Scientist: Which surface of the target, a DUF2442 domain-containing protein from Pseudomonas, does this 85-residue minibinder cover?

The target sequence is: MASMKRPRLQAVQPHPGKRLELAFTNGQRFELDMSDALASHPGLAPLSKGKAFEGVTLGDGGWTVEWPELDIQIGADTLLLDALAQAAARRKHLCSVPEIALTLK

The starting binder is: NLTEKQIEQIYELREKVFKEKGGDNPEEFLKKNLNISKEDLEKEIKKLERQGFSPEDIFKFLMGKYAPEQYDEIFDKMFDEVLNQ

Modelled complex:
């Protein structure tokens, strides 16, 4: 089985609605909605104000993203896990027919 | 492709593994084991505390930044454990 070593980020781009577009060195790409993270984590709350979120850039050679004006950083591993979680939730939604309805028959 | 359940298991396992790694004194673990001076590490910790990050988040972040190979081994084991069940 191939190792799931954590990849680095090679690109990050902010989008409206507190979303990040993430491109990893292994070719994986994600769009991550950060609205819940910004609302629930006190360390990230300043990113909700004004245009602060738009200042994101890669940090530490792609091991982090950072907002230099606020000296805020997030690890690429956390972003990857969050992106995988949102992607899995989207796949479950697209696989339409509710499982409970099938089992109640 | 990972299911929501597998991803939740990975989140839980990451918290467990890093809590066990840090033991009773996570800050002392960092001071002994990271490739950074004790003075610079203390400055990083104080900055992250002022920003409102939890001790658990601080520990994981600093491990990833200053001990990336050890972090990668933990990360890989977490996925292997969940995918091989």
């Amino acid at each position: 089985m191939a190792s799931m070593k954590r990849p680095r980020l090679q690109a990050v781009q902010p989008h409206p609605g507190k979303r990040l577009e993430l491109a990893f060195t292994n070719g994986q790409r994600f769009e991550l909605d950060m609205s819940d993270a910004l609302a629930s984590h006190p360390g990230l709350a300043p990113l909700s104000k004004g245009k602060a979120f738009e200042g994101v850039t890669l940090g530490d050679g792609g091991w982090t993203v950072e907002w230099p004006e606020l000296d805020i950083q997030i690890g690429a591993d956390t972003l990857l896990l969050d992106a995988l979680a949102q992607a899995a939730a989207r796949r479950k939604h697209l696989c339409s027919v509710p499982e409970i309805a099938l089992t109640l028959k | 492709n990972l299911t929501e359940k597998q991803i939740e298991q990975i989140y839980e396992l990451r918290e467990k593994v890093f809590k066990e790694k840090g033991g009773d004194n996570p800050e002392e673990f960092l001071k002994k084991n990271l490739n950074i001076s004790k003075e610079d590490l203390e400055k990083e910790i104080k900055k992250l505390e002022r920003q409102g990050f939890s001790p658990e988040d601080i520990f994981k972040f600093l491990m990833g930044k200053y001990a990336p190979e050890q972090y990668d081994e933990i990360f890989d084991k977490m996925f292997d454990e969940v995918l091989n069940q």

Colleague: It covers a helical face, the neighboring strands and the N-terminal loop. All structures and binding outcomes here are predictions, with no measurements behind them.

Scientist: Each trial builds on the best design so far, the baseline, and is compared with it. What do I7Y and K47W do?

Colleague: Predicted affinity decreases sharply, and no reliable binding arrangement emerges. Binder Ile7 normally rests against target Leu84 and Ala85, while binder Lys47 forms a salt bridge with target Asp71. Large rings may fit poorly, and tryptophan cannot supply that charge.

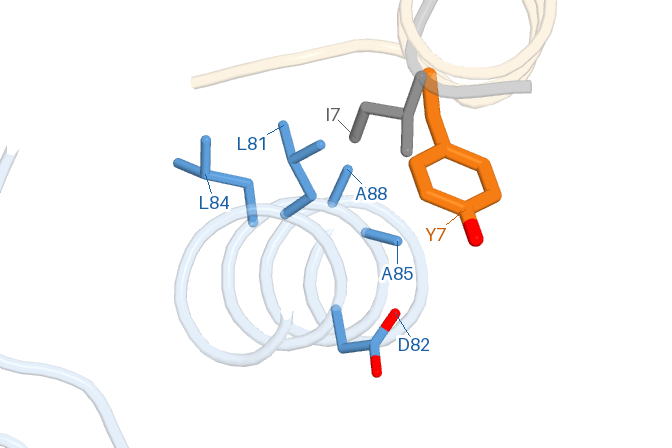
I7Y near target Leu84 and Ala85, with the old side chain gray, the new one orange and target residues blue. Dashes in these pictures mark polar contacts in a single prediction; the text counts only contacts that most of the models share.

Scientist: What about K47M, Q51R and K65R?

Colleague: They are expected to hurt badly. The original side chains engage target Asp71, its backbone and Asp60, respectively. The variant cannot be placed confidently, so the cause is unclear.

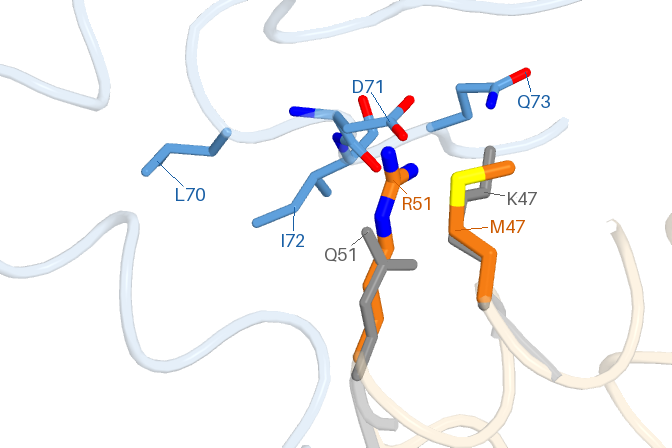
Q51R and K47M overlaid on the baseline pose, near target Asp71 and Gln73.

Scientist: And F53L with D80P?

Colleague: Predicted affinity decreases greatly. Leucine loses the phenylalanine's packing against target Gly43 and Leu44, and the binder shifts. Proline may also disrupt binder helix 5.

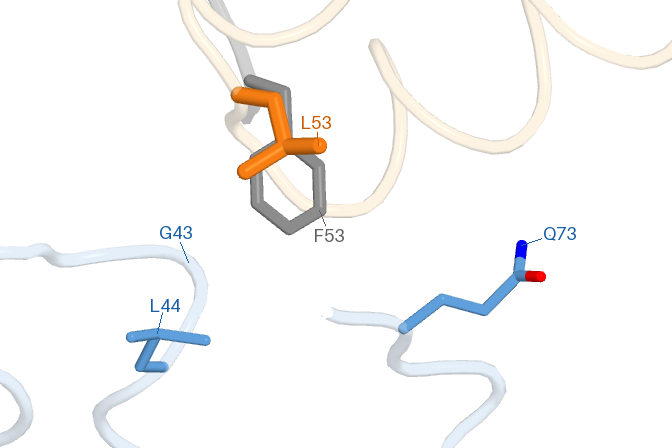
F53L near target Gly43, Leu44 and Gln73.

Scientist: How do R14E, F53L and D76K fare?

Colleague: They are expected to hurt. Binder Arg14's salt bridge to target Asp77 gives way to neighboring negative charges, which probably repel. The other two positions lose their steady contacts, and the binder moves.

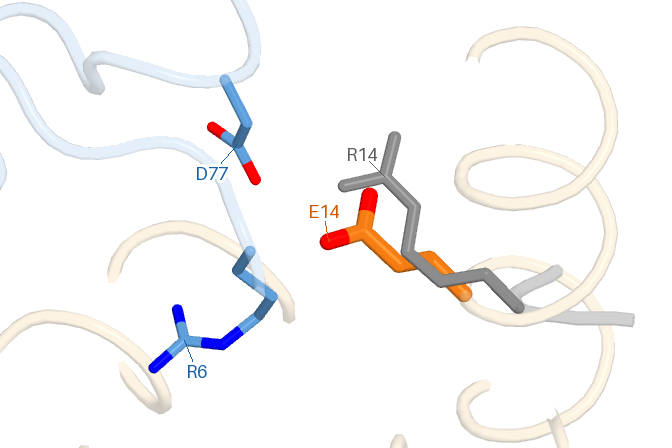
R14E near target Arg6 and Asp77, with the old binder superimposed.

Scientist: What happens with F53Y and F75W?

Colleague: Predicted affinity increases, making this the baseline. Binder Tyr53 trades packing for a hydrogen bond to the target's Gln73 backbone, plausibly through its added hydroxyl. In helix 5, the larger Trp75 keeps target Arg6, Asp77 and Leu80 and also reaches Leu81. Either substitution could account for the gain.

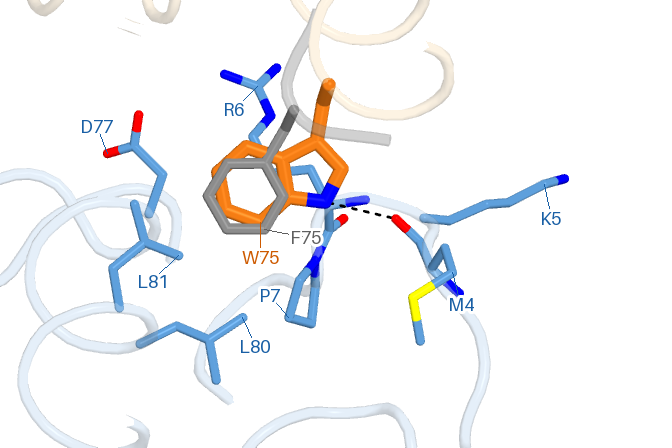
F75W near target Arg6, Asp77, Leu80 and Leu81.

Scientist: Suppose we add I10Y and K47R.

Colleague: That is expected to hurt considerably. Tyrosine still meets target Leu81 and arginine gains a hydrogen bond to target Gln73, so the local contacts hardly explain it. Binder helix 1 does lose contacts with target Thr78, Ala88 and Ala89.

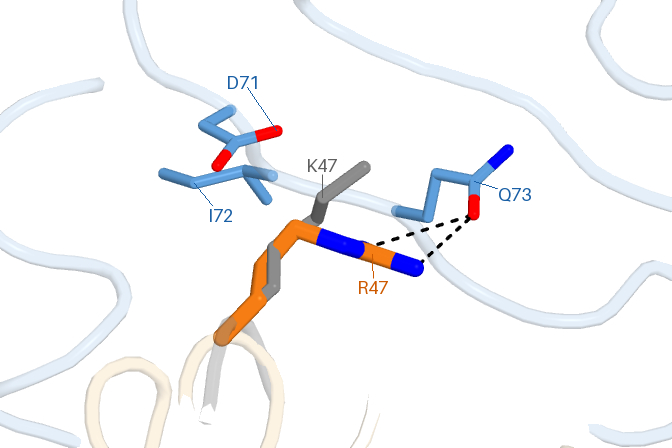
K47R near target Asp71, Ile72 and Gln73.

Scientist: What about N1G and L2K, at the binder's tip?

Colleague: Predicted affinity decreases. Both positions let go of target Arg91, losing packing and a backbone hydrogen bond that may secure this end.

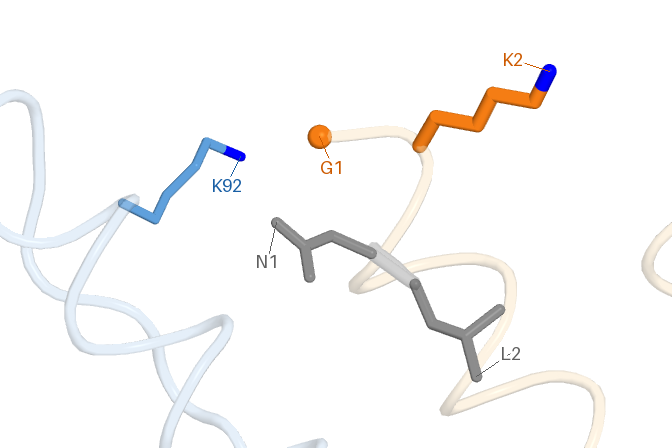
L2K and N1G near target Lys92, with the old binder superimposed.

Scientist: And Y11F, L48F and D72L?

Colleague: These are expected to hurt. Without its hydroxyl, binder residue 11 still lies against target Leu81 but loses hydrogen bonds to Leu81 and Asp82. Binder Leu72 cannot keep the salt bridge to target Arg6, while position 48 remains peripheral.

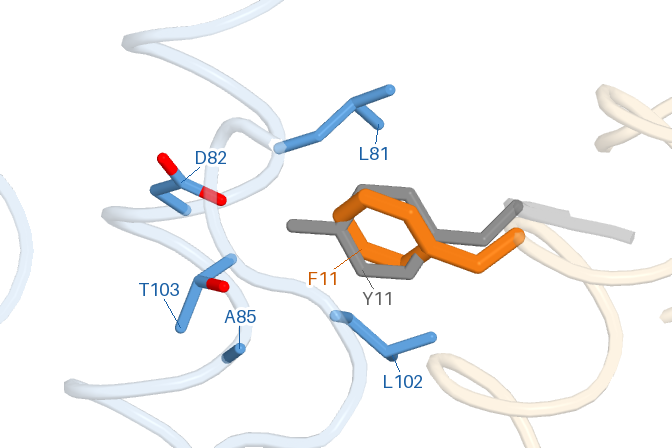
Y11F near target Leu81, Asp82 and Thr103.

Scientist: What comes of E4D and D57E?

Colleague: Predicted affinity is about unchanged, so the baseline stays. The shorter binder Asp4 loses packing against target Ala88 and Ala89 but keeps the Lys92 salt bridge, which may be what counts. Binder position 57 has little contact either way.

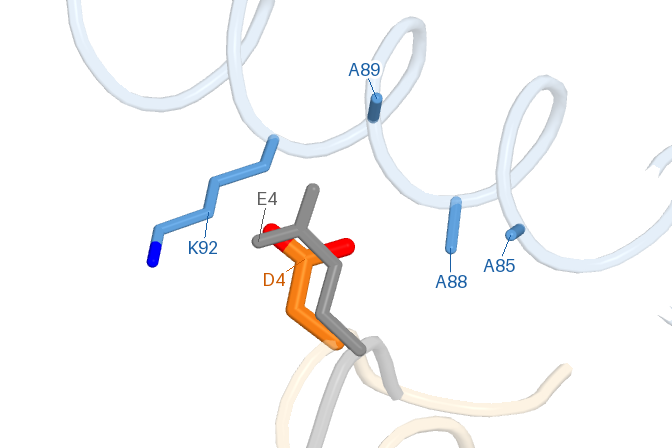
E4D near target Ala88, Ala89 and Lys92.

Scientist: How about L2F, Q51K and D72Q?

Colleague: Predicted affinity decreases, although binder Phe2 gains packing against target Met4 and Leu84, and binder Lys51 pairs with target Asp71. Binder positions 51 and 53 lose their bonds to the target's Gln73 backbone, and Gln72 trades the salt bridge with target Arg6 for a hydrogen bond. Those losses may outweigh the gains.

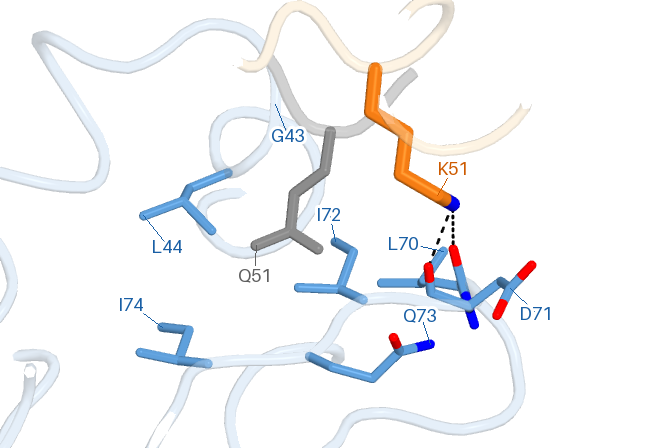
Q51K near target Leu70, Asp71 and Gln73.

Scientist: And Q51K paired with N1W?

Colleague: That trial shows a large decrease in predicted affinity. Tryptophan keeps the contact with target Arg91, while lysine again leaves target Leu44, Ile72 and Gln73 for Asp71. The salt bridge seems a poor exchange, though neither trial isolates it.

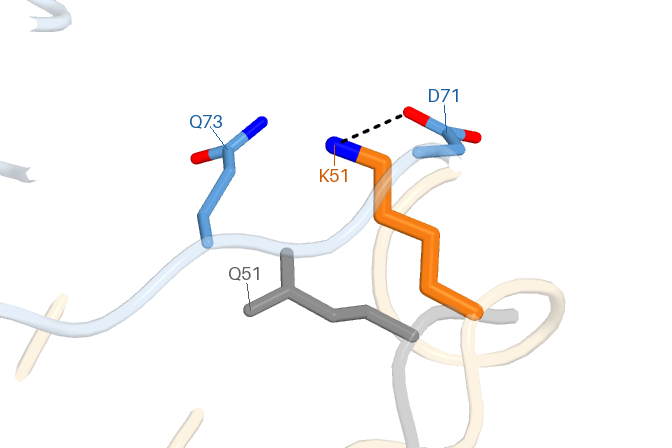
Q51K near target Asp71 and Gln73, with the old binder superimposed.

Scientist: What do Q51L, Y53L and K65P give?

Colleague: They are expected to hurt severely, leaving the binder's placement uncertain. Leucine side chains cannot hydrogen-bond to the target's Gln73 backbone, and proline may distort binder helix 4 beside target Asp60.

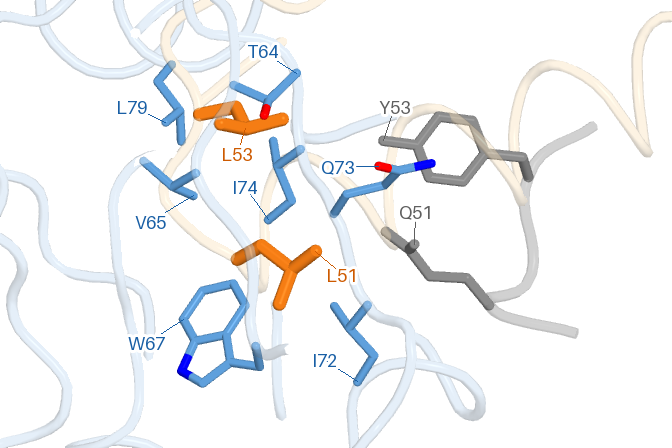
Q51L and Y53L overlaid on the baseline pose, near target Ile72 and Gln73.

Scientist: What about N1E and L2D?

Colleague: Predicted affinity decreases. Acids might seem suited to target Arg91, yet neither holds steady contact, and the original packing and backbone bond disappear.

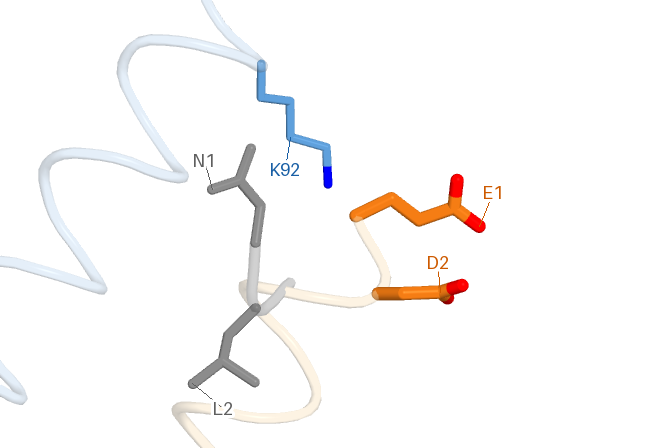
L2D and N1E near target Lys92, with the old binder superimposed.

Scientist: And Y53F, D57E and D76N?

Colleague: The combination is expected to hurt. Binder Phe53 returns to target Gly43 and Leu44, binder Glu57 bonds to target His41, and position 76 stays marginal. Both bonds to the target's Gln73 backbone vanish, suggesting that the tyrosine hydroxyl matters.

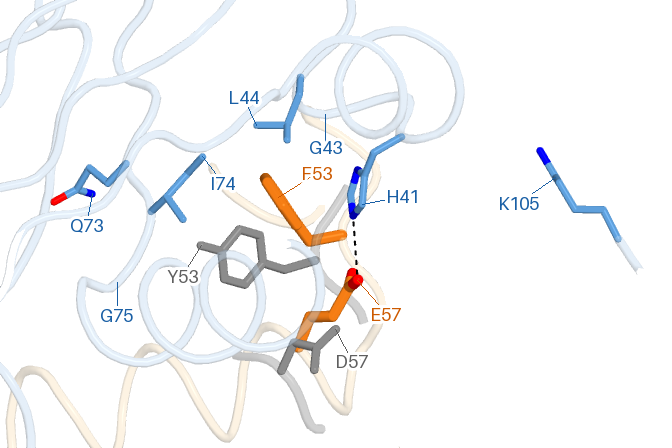
Y53F and D57E near target His41, Gly43, Leu44 and Gln73.

Scientist: How do N1I, I10Y and Y53M turn out?

Colleague: Predicted affinity decreases steeply. Binder Tyr10 spreads from target Leu81 onto Met4, Pro7 and Leu80, but the binder shifts, its tip leaves target Arg91, and methionine loses the bond to target Gln73. The extra packing may come at the expense of overall fit.

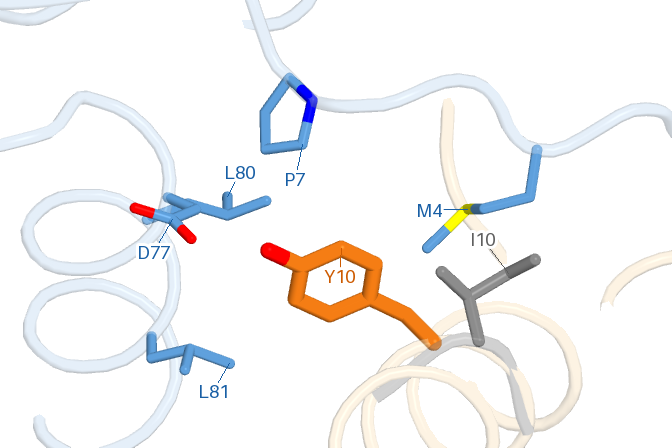
I10Y near target Met4, Pro7, Leu80 and Leu81, with the old binder superimposed.

Scientist: What about F79Y and L83E, in helix 5?

Colleague: They are expected to hurt. The binder's ring at 79 moves from target Leu81 to Met4, perhaps because a hydroxyl suits that nonpolar patch poorly. Binder position 83 has no lasting contact before or after.

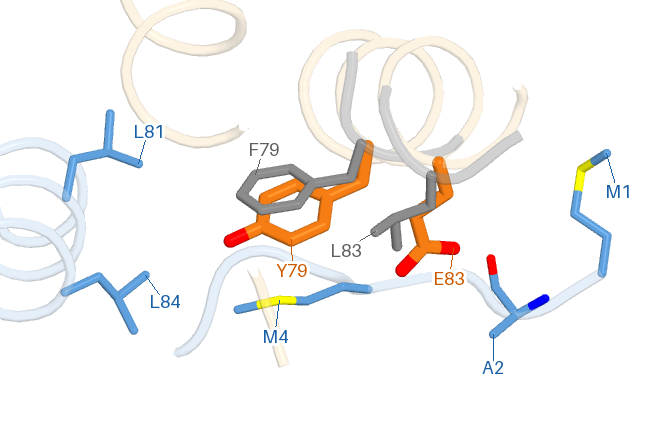
F79Y and L83E with target Met4, Leu81 and Leu84.

Scientist: And L2G with Q51E?

Colleague: Predicted affinity decreases markedly, with no dependable pose. Glycine may loosen the tip that bonds to target Arg91, and glutamate could bring an unwelcome negative charge near target Asp71.

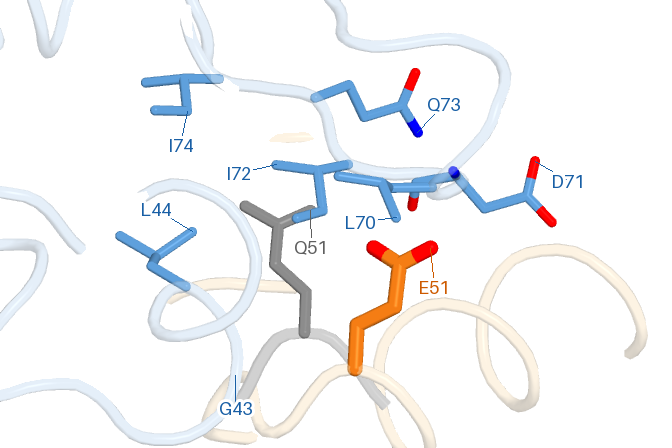
Q51E overlaid on the baseline pose, near target Asp71, Ile72 and Gln73.

Scientist: What do T3S and D76E do?

Colleague: They are expected to help, and both join the baseline. The new serine, like threonine, only grazes the target. The longer Glu76 rests against target Ser3, where aspartate merely brushed that loop, and binder Trp75 gains contacts with target Lys5 and Pro7. A better hold on the loop may explain it, though Trp75 makes such gains in losing variants too.

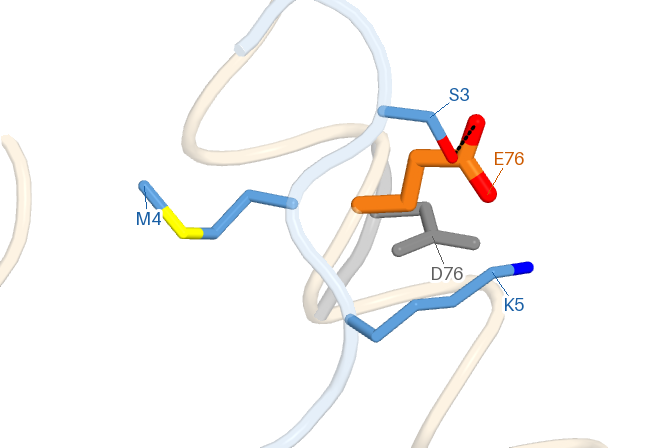
D76E near target Ser3, Met4 and Lys5.

Scientist: And I7V, K60F and Q70I?

Colleague: Predicted affinity increases, so all three are kept. The smaller valine preserves packing against target Leu84 and Ala85. Binder position 60 now just brushes target Asp77, position 70 still makes no steady contact, and binder Arg14 loses its salt bridge. The contacts don't explain this gain.

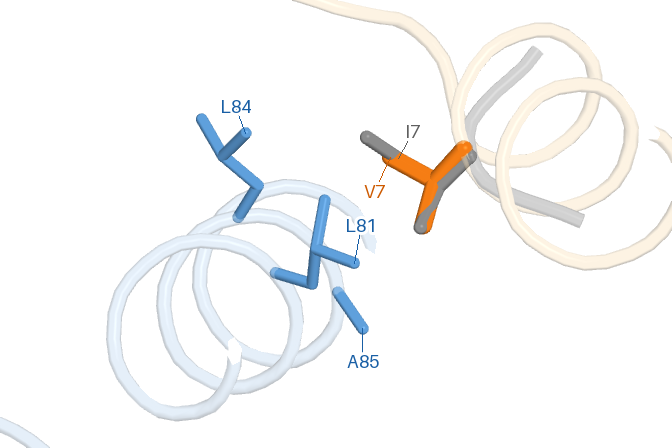
I7V near target Leu81, Leu84 and Ala85.

Scientist: Which design is best overall?

Colleague: The one carrying T3S, I7V, F53Y, K60F, Q70I, F75W and D76E. It has a confidently modelled interface and far higher predicted affinity than the start.

Its sequence is: NLSEKQVEQIYELREKVFKEKGGDNPEEFLKKNLNISKEDLEKEIKKLERQGYSPEDIFFFLMGKYAPEIYDEIWEKMFDEVLNQ

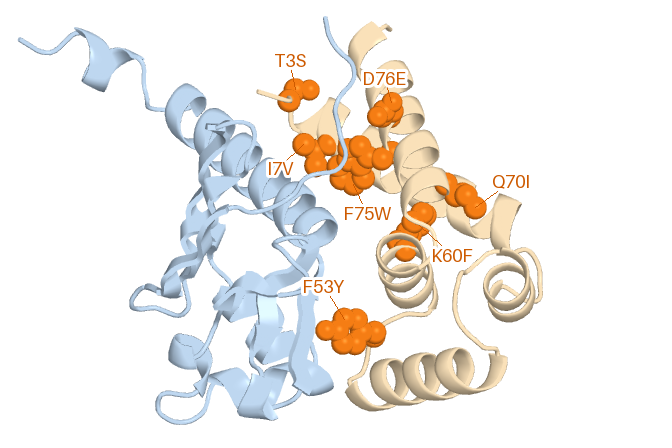
The final complex, with the target pale blue, the binder pale orange and side chains that differ from the start as orange spheres.

Scientist: So what does this target want from a binder?

Colleague: Substitutions come in groups here, so individual preferences are inferences. On the target's Leu81, Leu84 and Ala85, the predictions favor nonpolar side chains: compact ones at binder positions 7 and 10, and phenylalanine at 79. Binder Trp75 spans that helix and the target's N-terminal loop, with Glu76 alongside, while binder Phe61 covers the strands.

Around these, they favor polar partners. Binder Tyr11, Tyr53 and Tyr71 hydrogen-bond to target Asp82, the Gln73 backbone and Asp77, respectively, and the binder's neutral Gln51 also bonds to target backbone. Binder Glu4, Lys47 and Asp72 complement target Lys92, Asp71 and Arg6, and the binder's Leu2 backbone holds target Arg91.

In the binder, the predictions argue against tyrosine at 7 or 10, an acid at 14, prolines in the helices, losing the hydroxyls at 11 and 53, and replacing Asn1, Leu2, Lys47 or Gln51.